# Refining an antibody Fv against a bacterial pseudouridine synthase

The starting design is an antibody Fv that straddles strands and neighbouring helices of a bacterial pseudouridine synthase.

Target sequence: MLNKPAGVISASEDRHETTVVDLITEKKRKDLFPVGRLDKDTEGLLLITNDGELAHRLLSPKKHVDKVYYAKIAGKVTEEDKKVFAEGVDIGEDKLTLPAKLHILKSGEESEITLTIREGKFHQVKRMFHAVGKEVVYLKRLRMGSLVLDENLKTGEYRALTDEERRTLTGENE

Starting design: VH: QVQLVQSGAEVKKPGSSVKVSCKASGGSISFALIHWVRQAPGQGLEWIGRILPVKNSKNYNQKFKGRATITADKSTSTAYMELSSLRSEDTAVYYCARLDGSGHGVLDYWGQGTLVTVSS VL: QIQLTQSPSSLSASVGDRVTITCSASSSVSFLYWYQQKPGKAPKAWIYYTNKLFSGVPSRFSGSGSGTDYTLTISSLQPEDFATYYCQQNYLGLYTFGGGTKVEIK

Predicted structure:
Amino acid sequence: MLNKPAGVISASEDRHETTVVDLITEKKRKDLFPVGRLDKDTEGLLLITNDGELAHRLLSPKKHVDKVYYAKIAGKVTEEDKKVFAEGVDIGEDKLTLPAKLHILKSGEESEITLTIREGKFHQVKRMFHAVGKEVVYLKRLRMGSLVLDENLKTGEYRALTDEERRTLTGENE
Amino acid sequence: QVQLVQSGAEVKKPGSSVKVSCKASGGSISFALIHWVRQAPGQGLEWIGRILPVKNSKNYNQKFKGRATITADKSTSTAYMELSSLRSEDTAVYYCARLDGSGHGVLDYWGQGTLVTVSS
Amino acid sequence: QIQLTQSPSSLSASVGDRVTITCSASSSVSFLYWYQQKPGKAPKAWIYYTNKLFSGVPSRFSGSGSGTDYTLTISSLQPEDFATYYCQQNYLGLYTFGGGTKVEIK
Repeated sequence: MLNKPAGVISASEDRHETTVVDLITEKKRKDLFPVGRLDKDTEGLLLITNDGELAHRLLSPKKHVDKVYYAKIAGKVTEEDKKVFAEGVDIGEDKLTLPAKLHILKSGEESEITLTIREGKFHQVKRMFHAVGKEVVYLKRLRMGSLVLDENLKTGEYRALTDEERRTLTGENE
Repeated sequence: QVQLVQSGAEVKKPGSSVKVSCKASGGSISFALIHWVRQAPGQGLEWIGRILPVKNSKNYNQKFKGRATITADKSTSTAYMELSSLRSEDTAVYYCARLDGSGHGVLDYWGQGTLVTVSS
Repeated sequence: QIQLTQSPSSLSASVGDRVTITCSASSSVSFLYWYQQKPGKAPKAWIYYTNKLFSGVPSRFSGSGSGTDYTLTISSLQPEDFATYYCQQNYLGLYTFGGGTKVEIK
């Protein structure tokens, strides 16, 4: 489990950019890779592994695994936006977004929210807010399925999953 | 309640540049999406681009990319639009506008407009 | 960028007439927005999220549509409704306006 900092890409290696794997200093194997992706400027929960079979099961498109984000938004986020996101939004894909749960923490010139989405389309959270005329200022993934970002991990820090976390995550995908 | 006050009218020669200012009263522009829209005489509205000052994040209409530069000064609550290599076709009223007042995702605050005339 | 085509470019109608303005997008958009502009004035927000009236807009105005095809309707035209109406979209953070529809009272 890594609390990914902004400014690094979700890749195993890259000639020009710092990757999430470059942040792992205690490598016993050279085949580490991220499970899924977070955008370069997005922070938060990312799983790093060398187990391809586990990664394949966790990334199965058949499951609509909940992903929870915290975001700061330029613009006033309203109850109308909440309803729009619950019904689905056209973000330029072949289908509307799946029903998403928007929770408004603060509504003002800068709003603070959490958003639960059940898919992971390219830039989905950013594109959803663009559709309602707002813009994401800060984005952090807090949860992926049963896996919750450890509050004690500072940005850029990582730890191994607990046995409980690993079992729950594996059972959820089976 | 929120007011956007723009700089005055300008007359420019072809090949020169113009820089239009837009000052917000009644608050910071740090989290405001500030847009620039122009309207040539007898013509429709044309979007130039926008800025989000807190991130210095910018988008431009492809038509103006390379000629338009949008900036903001958070300390003075002022946004700027500079258009270079002016041509007679750039004669228009230039508006600034913003989205943060209603939460409806619409341009609901507009400046008074700045007439820029390009003539030899 | 998505192009918006408004039709008609202008129209003349009598007080009390029903008026319909169309806006066609070159590809699907999330929502459509409408603005009213009177001569010598900045545009005013009129309709948001395709069919929601902005504050102070009379109930004789309505918006509808989805995908690529949208309309603004005035159920009973009034003298104060003479203006130019623009549709607008903001898909993927890139804004486009329609060419405008000028509404004139006979």

Residues are numbered sequentially along each chain, and antibody residues are labelled heavy or light. The structures and effects described here are computational predictions, none of them tested by experiment.

The heavy chain covers the strands, where heavy Arg50 forms a salt bridge with target Glu135 and heavy Leu52 and Val54 rest against target Ala74 and Val137, respectively. The light chain meets the helices: light Phe31 lies against target Val84 and Ala131, while light Tyr48 and Tyr49 hydrogen-bond to target Glu80 and Asp81. Each mutant is built from and compared with the working design, the best one so far.

## 1. Heavy Phe31Trp

Here heavy Phe31Trp, in CDR-H1, is examined. Predicted binding is enhanced by it. Phenylalanine contacts only target Glu110, whereas tryptophan also reaches Lys72, Ile73, Ala74 and Val137. Heavy Lys55 gains a hydrogen bond to the backbone of target Val136 as well. The larger ring probably covers the strands more fully, and it enters the working design.

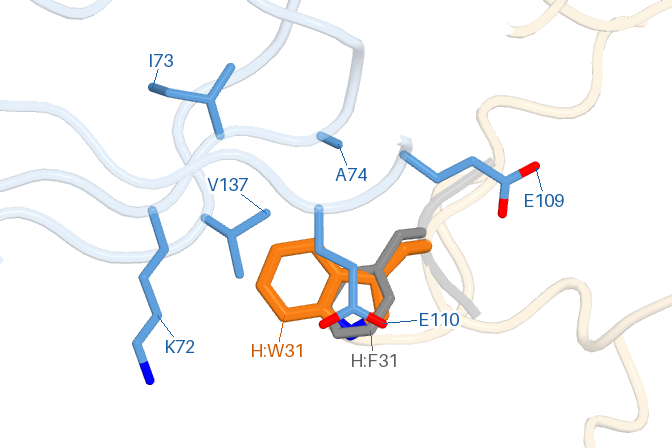
Heavy Phe31Trp is shown with the old side chain gray, the new one orange, and target Lys72, Ile73, Ala74, Glu109, Glu110 and Val137 blue. Only one of the repeated predictions is pictured each time, with dashes for its possible hydrogen bonds; only those that persist from model to model count as bonds in the text.

## 2. Light Asn90Asp

The verdict on light Asn90Asp, in CDR-L3, is essentially unchanged predicted binding. Both side chains only graze the target around His130 and Gly133. Neighbouring light Tyr91 loses contacts with target Ile91 and Gly92 at no evident net cost. Asparagine stays.

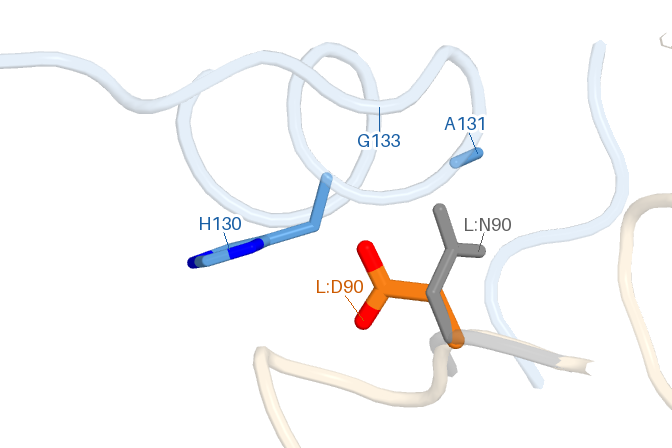
Light Asn90Asp is shown near target His130, Ala131 and Gly133.

## 3. Light Lys52Pro

Relative to the working design, light Lys52Pro, in CDR-L2, is predicted to give a roughly equivalent binder. Lysine lies against target Glu80, which proline scarcely reaches. Despite the opposite charges, the lysine contact seems to contribute little. The mutation is not adopted.

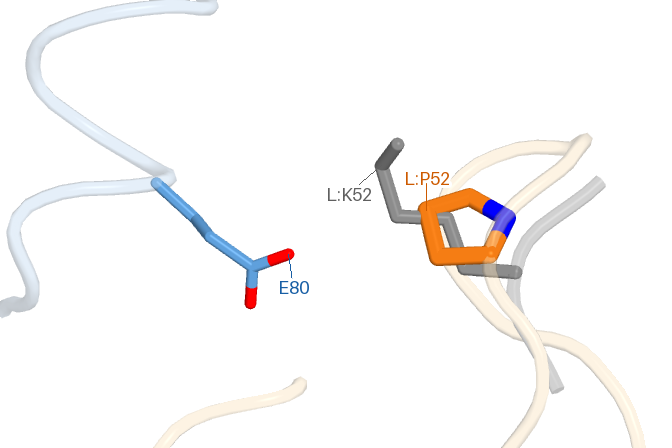
Light Lys52Pro is shown beside target Glu80.

## 4. Light Tyr48Leu

When it comes to the framework mutation light Tyr48Leu, modelled binding gets worse. Tyrosine both leans on target Glu80 and hydrogen-bonds to it, but leucine, shorter and without a hydroxyl, makes no lasting contact. Light Tyr49 now rests against Glu80, apparently without making up the loss. Tyrosine is retained.

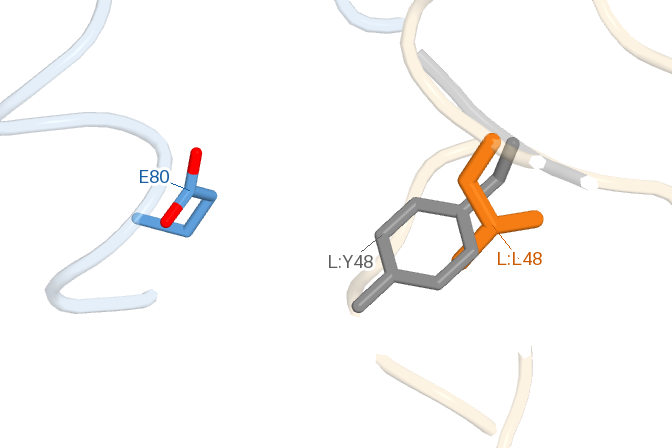
Light Tyr48Leu is shown with target Glu80.

## 5. Light Leu92Ile

Here light Leu92Ile, in CDR-L3, is examined. Predicted binding is largely unaffected. Leucine lies against target Arg127, while isoleucine merely brushes His130. Heavy His104 gains a hydrogen bond to target Glu80 and light Tyr91 loses one to the backbone of target Gly92, so gains and losses may cancel. The working design stands.

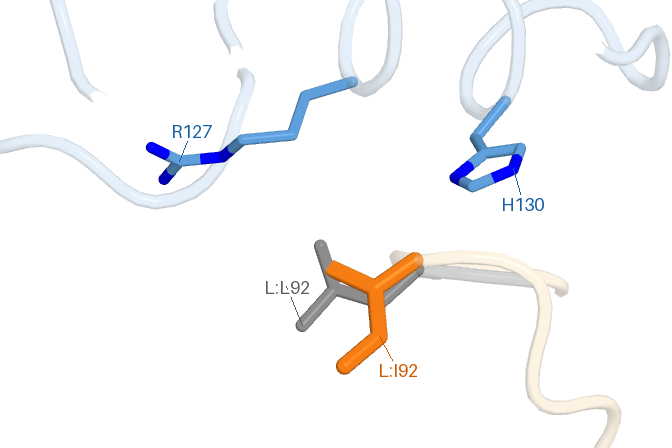
Light Leu92Ile is shown with target Arg127 and His130.

## 6. Heavy Gly103Glu and Gly105Met

The verdict on heavy Gly103Glu with Gly105Met, both in CDR-H3, is greatly reduced predicted binding. Beforehand, the backbone of heavy Gly103 hydrogen-bonds to target Lys134, and heavy Gly105 skims target Val132 and Gly133. The mutant cannot be placed reliably on the target, so its contacts are unknown. The added side chains may crowd or reshape the loop, but neither can be blamed alone. Both glycines stay.

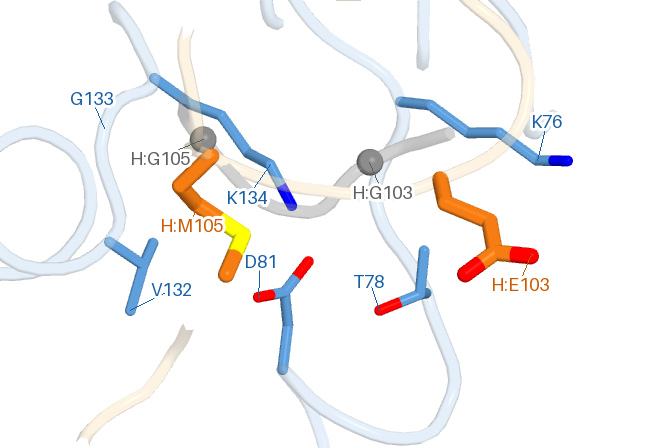
Heavy Gly103Glu and Gly105Met are shown with target Lys76, Thr78, Asp81, Val132, Gly133 and Lys134.

## 7. Heavy Gly101Ala

Relative to the working design, heavy Gly101Ala, in CDR-H3, is predicted to make a better binder. Either residue has only glancing contact with target Lys76, which does not explain the gain. Heavy His104 acquires a hydrogen bond to target Glu80, but that also appears in mutant 5 without net benefit. Alanine may steady the loop, and it is carried forward.

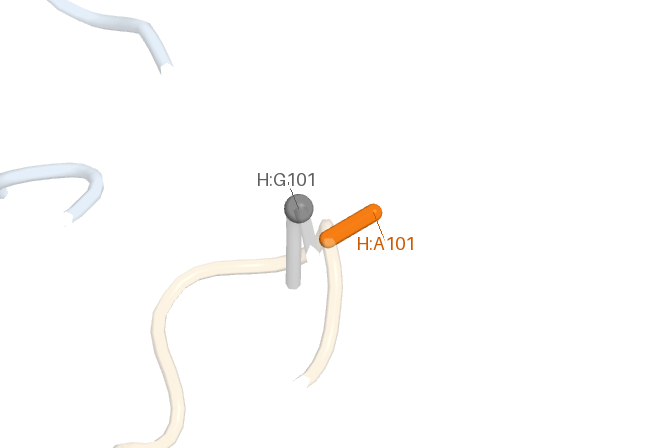
Heavy Gly101Ala is shown with no target residue close enough to draw.

## 8. Heavy Ser57Ile and light Asn90Pro

When it comes to heavy Ser57Ile, in CDR-H2, paired with light Asn90Pro, computed binding gets worse. Isoleucine trades serine's hydrogen bond to target Glu135 for van der Waals contact, and proline stays at the fringe of target His130 and Ala131. Some contacts form elsewhere, but light Ser30 and Phe31 lose their packing against target Ala131, as does light Tyr48 against target Glu80. Proline may disturb the seating of the light chain, although its effect is not isolated. Neither mutation is kept.

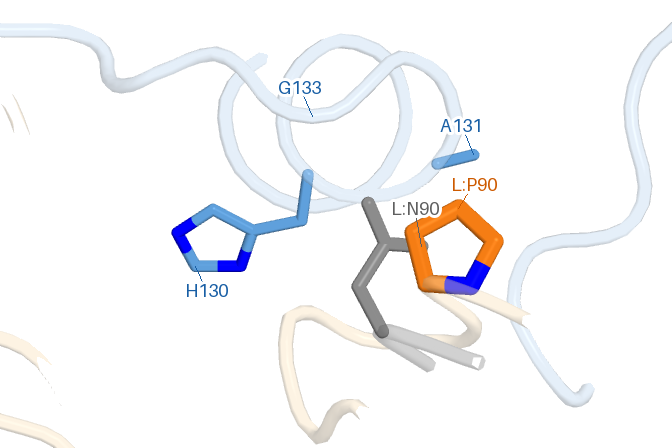
Light Asn90Pro is shown near target His130, Ala131 and Gly133.

## 9. Heavy Ser57Ile, light Asn90Pro and light Leu92Asn

Here heavy Ser57Ile and light Asn90Pro are examined together with light Leu92Asn. Predicted binding is sharply diminished. Isoleucine again replaces the hydrogen bond to target Glu135, proline remains peripheral, and light Asn92 only grazes target Arg127, where leucine rests. Light Ser30 loses contact with target Ala131, and light Tyr49 loses its hydrogen bond to the backbone of target Val132. Comparison with mutant 8 suggests that Leu92Asn is costly in this setting. The set is discarded.

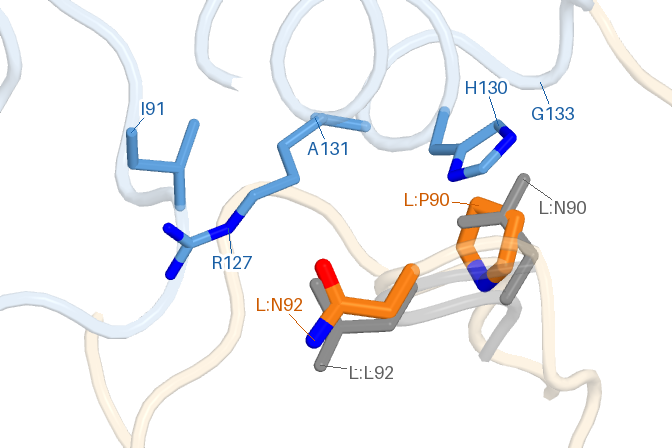
Light Leu92Asn and Asn90Pro are shown with target Ile91, Arg127, His130, Ala131 and Gly133.

## 10. Heavy Leu52Val, heavy Ser57Ile and light Leu92Asn

The verdict on heavy Leu52Val and Ser57Ile with light Leu92Asn is improved predicted binding. In CDR-H2, valine preserves contact with target Ala74 and Glu135, and isoleucine now reaches Val137 as well as Glu135. Heavy Trp31 gains a hydrogen bond to target Glu110, and heavy Leu33 shifts from target Glu135 to Ala74 and Lys134. Light Asn92 again has little contact with target Arg127.

The smaller valine may let its neighbours settle onto the strands, but light Pro90 is also absent, so credit cannot be assigned. All three mutations join the working design.

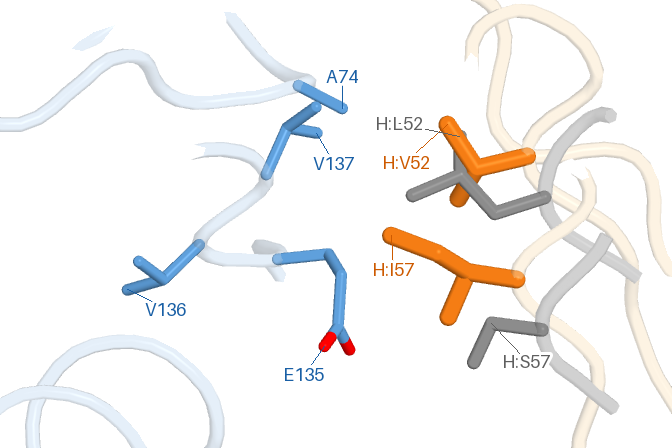
Heavy Leu52Val and Ser57Ile are shown with target Ala74, Glu135, Val136 and Val137.

## 11. Heavy Trp31Phe

Relative to the working design, the reversion heavy Trp31Phe is expected to make a poorer binder. Phenylalanine still touches target Glu110 but lacks the indole NH to hydrogen-bond with it, and it gives up Lys72, Ile73, Ala74 and Val137. Heavy Val52 also loses target Ala74. This supports the reading of mutant 1, and tryptophan stays.

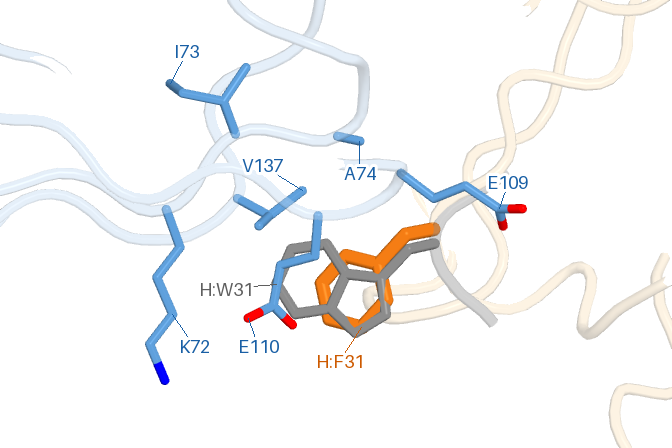
Heavy Trp31Phe is shown with target Lys72, Ile73, Ala74, Glu109, Glu110 and Val137.

## 12. Heavy His104Tyr, light Tyr49Ala and light Asn92Asp

When it comes to heavy His104Tyr with light Tyr49Ala and Asn92Asp, predicted binding gets much worse. In the working design, light Tyr49 of CDR-L2 lies against target Glu80, Val84 and Val132 and hydrogen-bonds to Asp81, while the other two residues make only marginal contact. No dependable arrangement emerges for the mutant complex. Losing the tyrosine ring is a plausible cause, though the other mutations may contribute. None is retained.

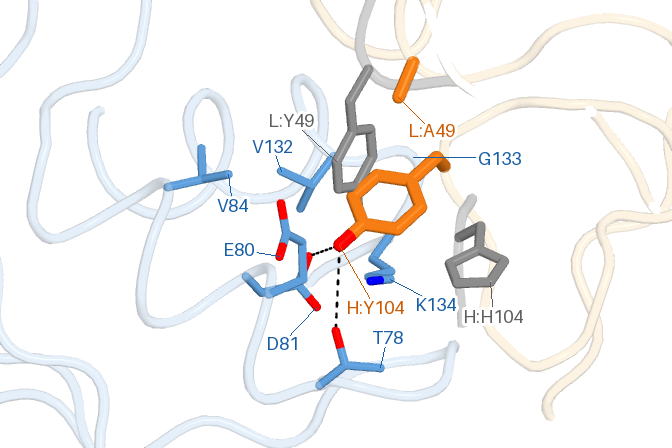
Heavy His104Tyr and light Tyr49Ala are shown with target residues including Glu80, Asp81, Val84 and Val132.

## 13. Heavy Leu33Ile, light Ser30Ile and light Tyr91Met

Here heavy Leu33Ile is examined with light Ser30Ile and Tyr91Met. Modelled binding is about the same. Heavy Ile33 keeps leucine's contacts with target Ala74 and Lys134. In CDR-L1, light Ile30 exchanges a hydrogen bond to the backbone of target Asp90 for packing along Val89, Asp90 and Ile91, and light Ser28 also loses its bond to Asp90. Light Met91 gives up tyrosine's hydrogen bonds to target Arg127 and the Ile91 backbone. New packing may offset the lost polar contacts. The working design is unchanged.

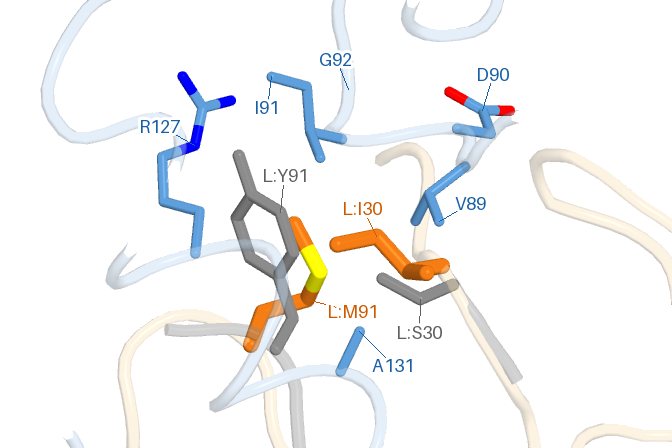
Light Ser30Ile and Tyr91Met are shown with target Val89, Asp90, Ile91, Gly92, Arg127 and Ala131.

## 14. Heavy Lys58Ile and light Tyr91Asn

The verdict on heavy Lys58Ile, in CDR-H2, with light Tyr91Asn, in CDR-L3, is improved predicted binding. Heavy position 58 has no persistent target contact before or after, and light Asn91 abandons tyrosine's contacts with target Ile91, Gly92 and Arg127. The contacts do not explain the gain, and neither mutation is tested alone. Both are kept.

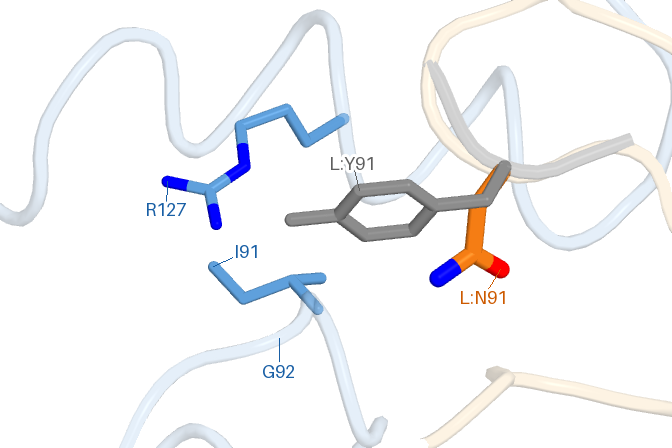
Light Tyr91Asn is shown with target Ile91, Gly92 and Arg127.

## The final design

Mutant 14 is the best overall, with a confidently modelled interface and far better predicted binding than the start. It carries heavy Phe31Trp, Leu52Val, Ser57Ile, Lys58Ile and Gly101Ala, with light Tyr91Asn and Leu92Asn.

Final sequence: VH: QVQLVQSGAEVKKPGSSVKVSCKASGGSISWALIHWVRQAPGQGLEWIGRIVPVKNIINYNQKFKGRATITADKSTSTAYMELSSLRSEDTAVYYCARLDASGHGVLDYWGQGTLVTVSS VL: QIQLTQSPSSLSASVGDRVTITCSASSSVSFLYWYQQKPGKAPKAWIYYTNKLFSGVPSRFSGSGSGTDYTLTISSLQPEDFATYYCQQNNNGLYTFGGGTKVEIK

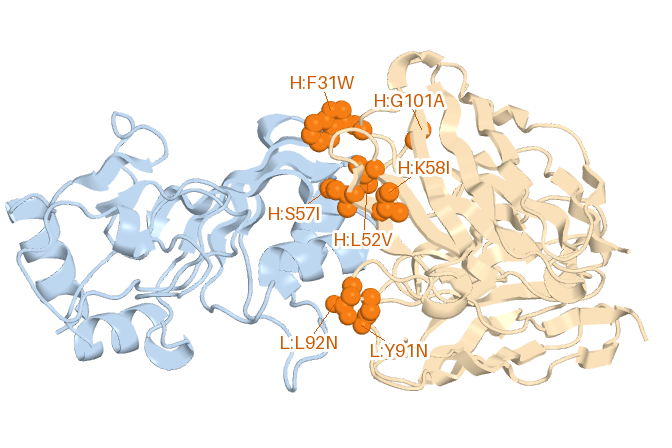
The final complex is shown with the target pale blue, the binder pale orange and the mutated side chains as orange spheres.

## What this target wants from a binder

Over the target's strands, the predictions favor broad coverage, most clearly by tryptophan rather than phenylalanine at heavy 31. Branched nonpolar residues at heavy 52 and 57 suit the patch around target Ala74 and Val137 as part of a combination, alongside the salt bridge from heavy Arg50 to target Glu135. At the helix bearing target Glu80 and Asp81, they favor tyrosine, which can both pack and donate a hydrogen bond, at light 48 and probably light 49. In CDR-H3 they favor small residues: alanine at heavy 101 and glycine at 103 and 105.

Close contact from light 52, 91 and 92 appears dispensable, although the effect of light Asn92 depends on its setting. The predictions argue against removing those light-chain tyrosine rings at 48 and 49, pairing light Pro90 with heavy Ile57, or placing bulky side chains at heavy 103 and 105 together.